The target was the UPF0102 protein LZ24_01359 from Desulfobotulus.

Target sequence: MSGLFSRIKGLAAERAACDFLKGAGFCILEKNFRSRFGEIDIVAREGDTLVFVEVKARSSSGYGSAFEAVDRRKQQKILRTALFYISRNLLDDPYLRFDVISVNANGQCFHIPDAFGPEE

Starting nanobody, numbered sequentially along the chain: QVKLEESGGGLVQAGGSLRLSCAASGRFSSINTVGWFRQTPGKERELVAAIRIASGRAHYADSVKGRFTISRDNAKSTVYLQMNSLKPEDTAVYYCAANLRSENRGYWGPGTQVTVSS

Predicted starting complex, target first:
């Protein structure tokens, strides 16, 4: 029961994030991209930049956790999965960015661009 | 922990400029990204600009590109938002927010009012 409800909430949050990104001028390339290393909720493009997006669904409507970091273990899984995406799609040295979209209980999206990534 | 405080808001005529400051106390070197958000009554907060502290790489909402510039001064533990060519639509409370590299939580300032008169 709770697992099903969590999945439904996650799907609603991912739909809200995709709609938000489209409205902000992003092109959605893939959703729920998976590899043996992990998964990426949304792969998008903003101009010439390939943007890997983590969607965080929140139970509350407050602002307190909206600008919250992704834990380091999750970051590494996302990075490895992004490299797999780049290799599989034969992309040549694209500009990369890792973003977070936090979605609250009301479906409001808070976009945190460049929220994490490898250091230079 | 980190405490954020905005300043530099006020009343300005359309076409004018303002510079907002977000002063961070505490562990500024632990901050990964600082964002500026704005909110009008009855609406949700929206992203205006963000800067990654280590690299200085900046990001902007489409509505402010070319008019606003975000920057940081690591020595002063401060992030700035230079707002040029201001429009009445830019009227809002402006909040700075930060996430930390080492903590799974974000921090918000109390906000500063910007009012652009026609």
């Amino acid at each position: 029961m709770s697992g099903l409800f969590s999945r439904i909430k996650g799907l609603a949050a991912e739909r809200a994030a995709c709609d938000f990104l489209k409205g902000a001028g992003f092109c959605i390339l893939e959703k729920n991209f998976r590899s043996r290393f992990g998964e990426i909720d949304i792969v998008a493009r903003e101009g010439d930049t390939l943007v890997f997006v983590e969607v965080k669904a929140r139970s509350s409507s407050g602002y307190g956790s909206a600008f919250e970091a992704v834990d380091r273990r999750k970051q590494q899984k996302i990075l490895r999965t992004a490299l797999f995406y780049i290799s599989r799609n034969l992309l040549d040295d694209p500009y990369l960015r890792f973003d977070v979209i936090s979605v609250n209980a009301n479906g409001q999206c808070f976009h945190i661009p460049d929220a994490f990534g490898p250091e230079e | 922990q980190v405490k954020l405080e905005e300043s530099g808001g006020g009343l300005v005529q359309a076409g004018g400029s303002l510079r907002l400051s977000c002063a961070a106390s505490g562990r500024f070197s632990s901050i990964n990204t600082v964002g500026w958000f704005r909110q009008t009554p009855g609406k949700e907060r929206e992203l205006v600009a963000a800067i990654r502290i280590a690299s200085g790489r900046a990001h902007y909402a489409d509505s402010v590109k070319g008019r606003f510039t975000i920057s940081r001064d690591n020595a002063k533990s401060t992030v700035y938002l230079q707002m040029n060519s201001l429009k009445p639509e830019d009227t809002a409370v402006y909040y700075c927010a930060a996430n930390l590299r080492s903590e799974n939580r974000g921090y918000w300032g109390p906000g500063t009012q910007v009012t652009v008169s026609s």

All structures and changes in binding described here came from computational prediction, not from laboratory measurement.

## Candidate 1

The edit was R to K at position 57, in the binder's CDR2 loop, where arginine formed a salt bridge with target D114. The result was a large predicted loss, and the starting nanobody remained the parent sequence. The candidate could not be placed reliably on the target. Since lysine preserved the charge, arginine's longer reach or forked guanidinium group probably mattered.

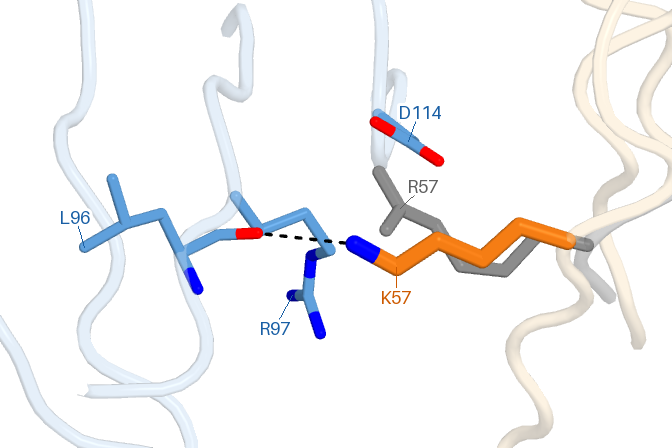
R to K at position 57 near target L96, R97 and D114, with the old side chain gray, the new one orange and target residues blue. Only one of the repeated predictions is pictured each time, with dashes for its possible hydrogen bonds; the text follows the consensus of the predictions, so the two can differ.

## Candidate 2

In CDR1, G to E at position 35 replaced a glycine that grazed target F67. The modelled interaction became much weaker, and the edit was dropped. No dependable binding geometry emerged, possibly because a long, charged side chain was hard to accommodate beside a hydrophobic surface.

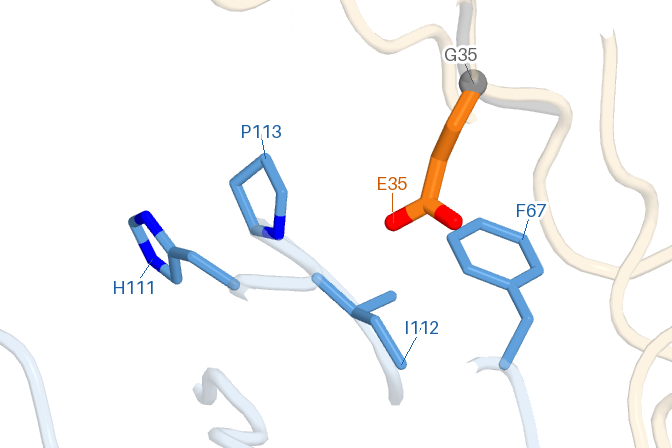
G to E at position 35, overlaid on the parent pose, with target F67, H111, I112 and P113.

## Candidate 3

This candidate carried V to W at position 34, a CDR1 site in marginal contact with target F67. It gave a predicted loss and was set aside. Tryptophan found no lasting target contact. Binder N104 met target D71, and binder R101 paired with target E119 but approached the like-charged target R72. Binder Q39 lost its hydrogen bond to target Y63, and binder R52 its salt bridge to target D114. The bulky ring may have shifted neighbouring loops.

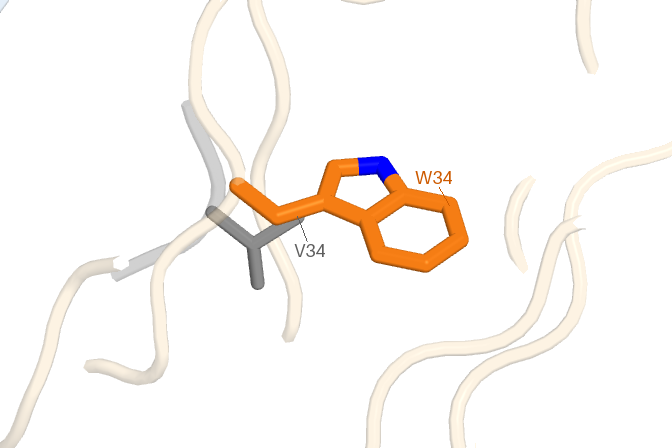
V to W at position 34, with no target residue near enough to show.

## Candidate 4

The edit H to K at position 59 removed a CDR2 histidine that lay against target R97, P113 and D114 and hydrogen-bonded to D114. A large predicted loss followed, leaving the parent sequence unchanged. The complex was too uncertain to interpret. Lysine probably could not reproduce the ring's packing, and its charge may have been unwelcome beside target R97.

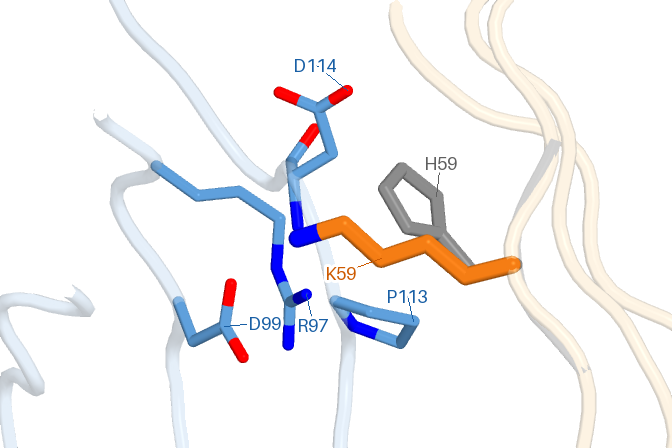
H to K at position 59, overlaid on the parent pose, with target R97, D99, P113 and D114.

## Candidate 5

In CDR3, R to K at position 101 altered a residue that only brushed target R72. The modelled interaction grew stronger, and this became the parent sequence. K101 made faint contact with target Q75 and E119, while binder W108 lost its packing against target Y63. Less repulsion from target R72 was plausible, but such light contacts did not establish a cause.

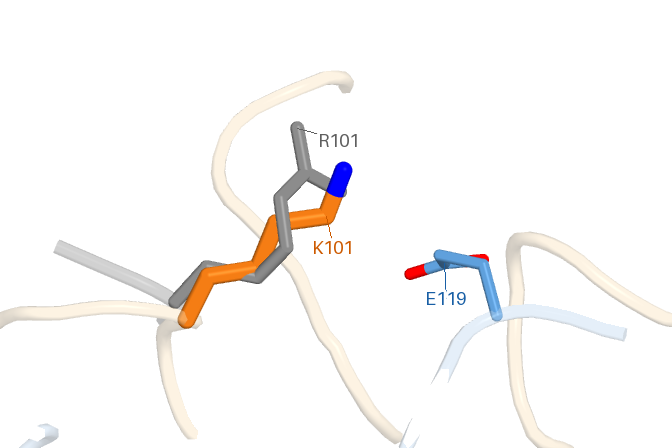
R to K at position 101, with target E119.

## Candidate 6

The edit was G to P at position 35, the CDR1 glycine at the edge of target F67. It produced a predicted gain and was carried forward.

Proline had no consistent target contact. Binder F37 moved from target F67 to F110, and the backbones of binder K101 and N104 gained hydrogen bonds to target Q75 and the A69 backbone, respectively. Bonds from binder N32 to the target D114 backbone and from binder Q39 to target Y63 disappeared. Compact and uncharged, unlike glutamate, proline may have helped indirectly by restricting the binder's backbone.

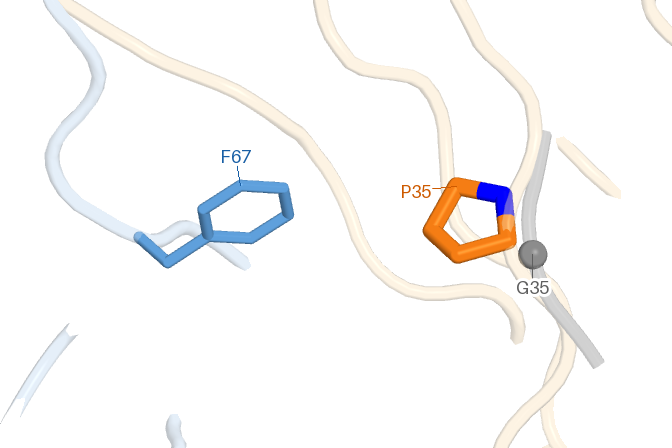
G to P at position 35, with target F67.

## Candidate 7

In CDR2, R to F at position 52 replaced an arginine that rested against target D114 and F116 and formed a salt bridge with D114. The predicted loss was large, and the edit was discarded. No reliable pose was obtained. Any aromatic packing with target F116 apparently could not make up for the missing charge pair.

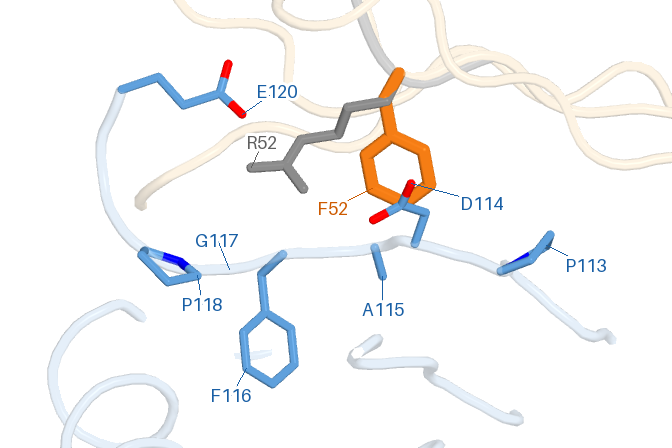
R to F at position 52, overlaid on the parent pose, with target residues including P113, D114 and F116.

## Candidate 8

Two edits were combined: R to F at position 52 and E to I at position 103. Binder R52 engaged target D114 and F116, whereas E103, in CDR3, skimmed target A69, V70 and D71. The modelled interaction weakened sharply, and neither edit was kept. The binder's placement was unresolved. Removing R52 could have accounted for this alone, so the effect of isoleucine remained unknown.

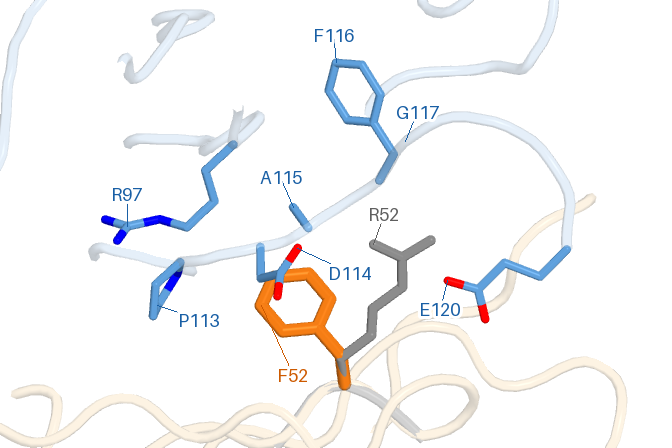
R to F at position 52, overlaid on the parent pose, with target residues including R97, D114 and F116.

## Candidate 9

This candidate carried G to S at position 106, where CDR3 shared a backbone-to-backbone hydrogen bond with target F67. The parent sequence was retained after a large predicted loss. Serine packed against F67 and bonded to its backbone, and binder P35 also met F67. However, binder R45, K101 and N104 lost their backbone hydrogen bonds to target Y63, Q75 and A69, respectively. Making room for a side chain probably displaced the loop.

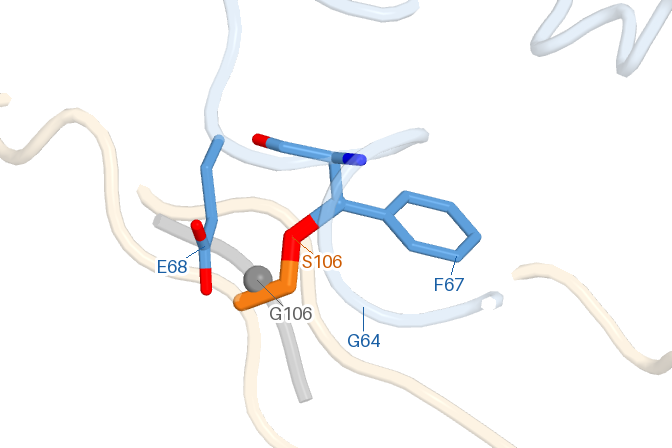
G to S at position 106, with target G64, F67 and E68.

## Candidate 10

Both edits lay in CDR2: R to F at position 52 and S to L at position 55. The arginine paired with target D114 and touched F116, while the serine scarcely reached target E120. Together they made the modelled interaction far weaker and were dropped. No trustworthy arrangement was found. Loss of the salt bridge was again the likely cause, and leucine did not offset it.

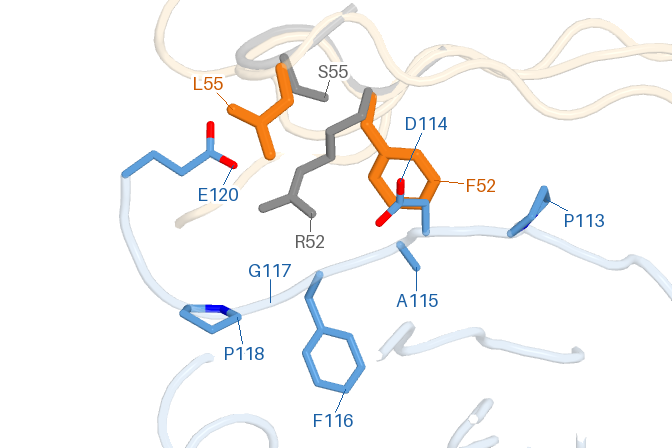
R to F at position 52 and S to L at position 55, overlaid on the parent pose, with target residues including D114, F116 and E120.

## Candidate 11

The edit G to D at position 106 replaced the CDR3 glycine bonded to the target F67 backbone. It brought a large predicted loss and was not adopted. Aspartate contacted target S65, A66 and F67, bonding to the backbone of the latter two, and binder P35 and W108 also gained contacts. Yet binder F37 left target F110, and binder R45 and N104 lost their bonds to target Y63 and A69. As with serine, local contacts seemed to come at the expense of the wider fit.

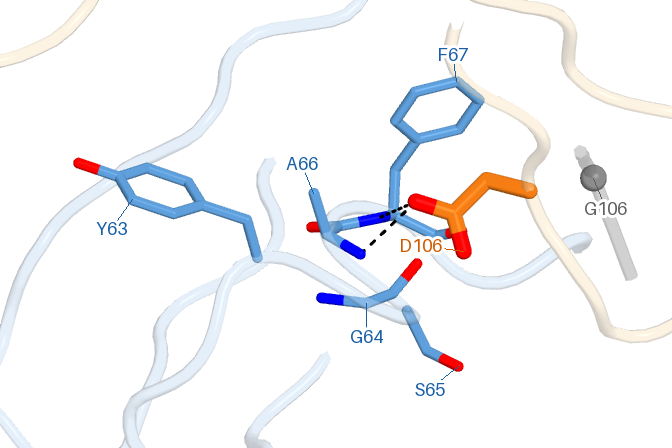
G to D at position 106, with target Y63 through F67.

## Candidate 12

Here R to Y at position 52 exchanged the CDR2 arginine that contacted target D114 and F116. The modelled interaction was much weaker, so the parent sequence stood. As with phenylalanine, no convincing complex formed. Tyrosine's hydroxyl could donate a hydrogen bond, but a neutral ring appeared to be a poor substitute for a positive charge beside target D114.

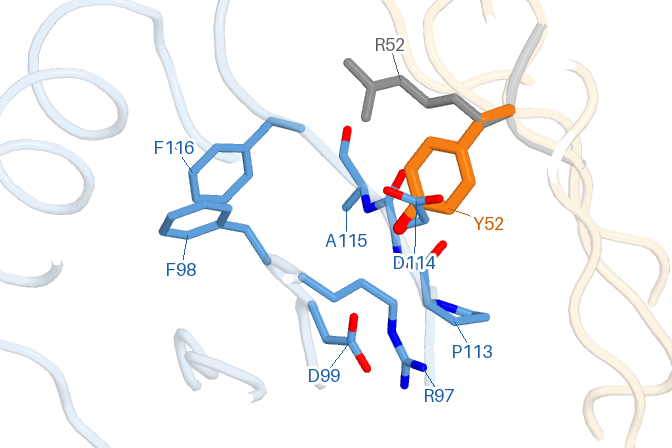
R to Y at position 52, overlaid on the parent pose, with target residues including R97, D114 and F116.

## Candidate 13

Adjacent CDR3 residues received R to K at position 105 and G to D at position 106. The arginine had leaned on target A66, and the glycine had bonded to the target F67 backbone. A large predicted loss ruled out the pair.

K105 held no persistent contact, while D106 formed a salt bridge with target R58 and packed against target S65 and F67. Backbone bonds from binder N104 and W108 to target A69 and S65 were lost, as was binder Y107's contact with target A66. Aspartate, unfavourable by itself, was the likelier cause despite its new charge pair.

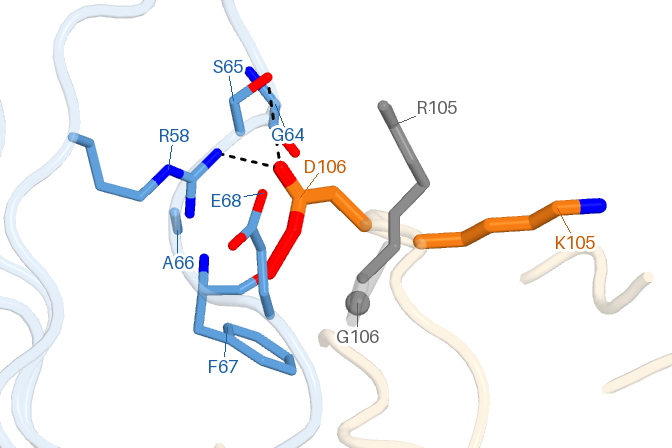
R to K at position 105 and G to D at position 106, with the parent binder overlaid on the new pose beside target R58 and G64 through E68.

## Candidate 14

The edit G to A at position 106 added a methyl group where the CDR3 backbone bonded to target F67. The modelled interaction weakened greatly, and glycine was retained. Alanine preserved that bond and packed against F67, and binder R52 gained a bond to the target F116 backbone, but binder Y107 left target A66. These modest changes did not explain the size of the loss. Together with serine and aspartate, the result suggested a need for glycine's small size or backbone freedom.

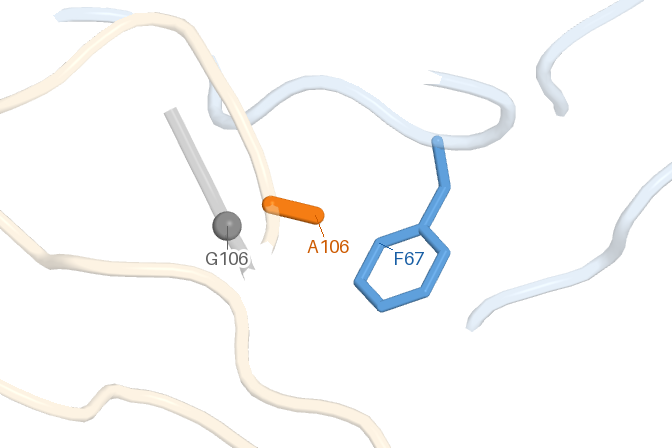
G to A at position 106, with target F67.

## Candidate 15

In CDR1, N to S at position 32 shortened a side chain that touched target A115 and F116 and hydrogen-bonded to the A115 backbone. A predicted gain made this the parent sequence. Serine kept the hydrogen bond without the packing, and binder S102 gained a backbone-to-backbone bond with target R72. The smaller polar group may have allowed the neighbouring CDR3 to settle more closely.

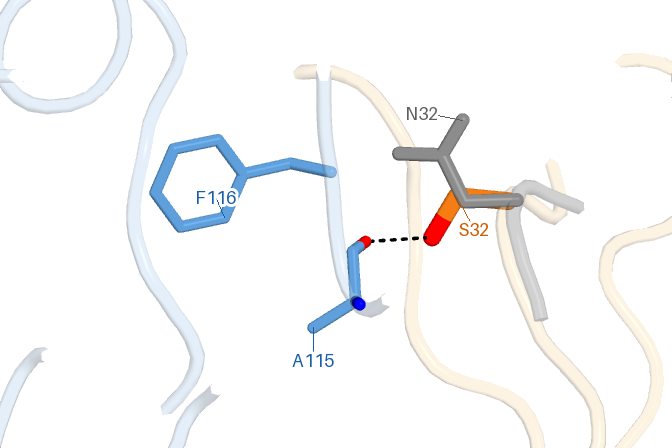
N to S at position 32, with target A115 and F116.

## Candidate 16

This candidate combined A to Q at position 54, in CDR2, with R to K at position 105, in CDR3. In the parent sequence, the alanine lightly touched target E120, and the arginine grazed target A66, F67 and A69. The modelled interaction strengthened, and both edits were kept. Q54 still only brushed target E120, as K105 did target F67 and A69, while binder W108 gained packing against target A66. The contacts offered no clear explanation, and neither edit could be credited separately.

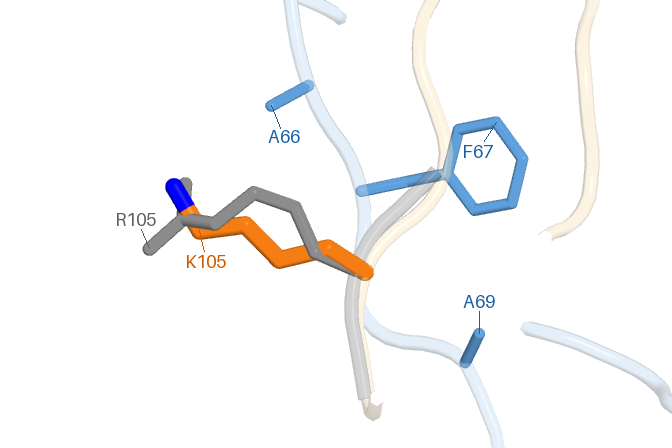
R to K at position 105, with target A66, F67 and A69.

## The resulting design and the target's preferences

Candidate 16 was the best overall, with a large predicted gain over the start and a confidently modelled interface. Its edited residues were S32, P35, Q54, K101 and K105.

Final sequence: QVKLEESGGGLVQAGGSLRLSCAASGRFSSISTVPWFRQTPGKERELVAAIRIQSGRAHYADSVKGRFTISRDNAKSTVYLQMNSLKPEDTAVYYCAANLKSENKGYWGPGTQVTVSS

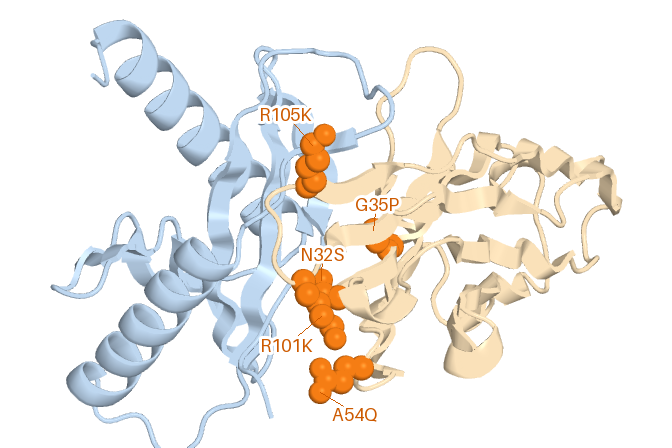
The final complex, with the target pale blue, the binder pale orange and side chains that differ from the start shown as orange spheres.

The predictions favoured a binder that surrounded target D114 with arginines at positions 52 and 57 and histidine at 59, combining salt bridges with hydrogen bonding and ring packing. Nearby, small polar side chains at binder positions 32 and 33 bonded to the target backbone at A115 and D114.

The favoured design also kept glycine at position 106, within a stretch where binder S102, N104, G106 and W108 made backbone bonds to target R72, A69, F67 and S65, respectively. Nonpolar packing joined these regions: binder P35 met target I112, binder F37 met target F110, binder L47 and A50 met target P113, and binder W108 covered target Y63, F67 and F110. Of these packing positions, only 35 was varied.

Predicted gains came from proline at binder position 35, a smaller polar residue at 32 and edits at lightly contacting loop sites. The predictions argued against aromatic replacements at 52, lysine at 57 or 59, tryptophan at 34, glutamate at 35 and even a small side chain at 106, however attractive its new local contacts appeared.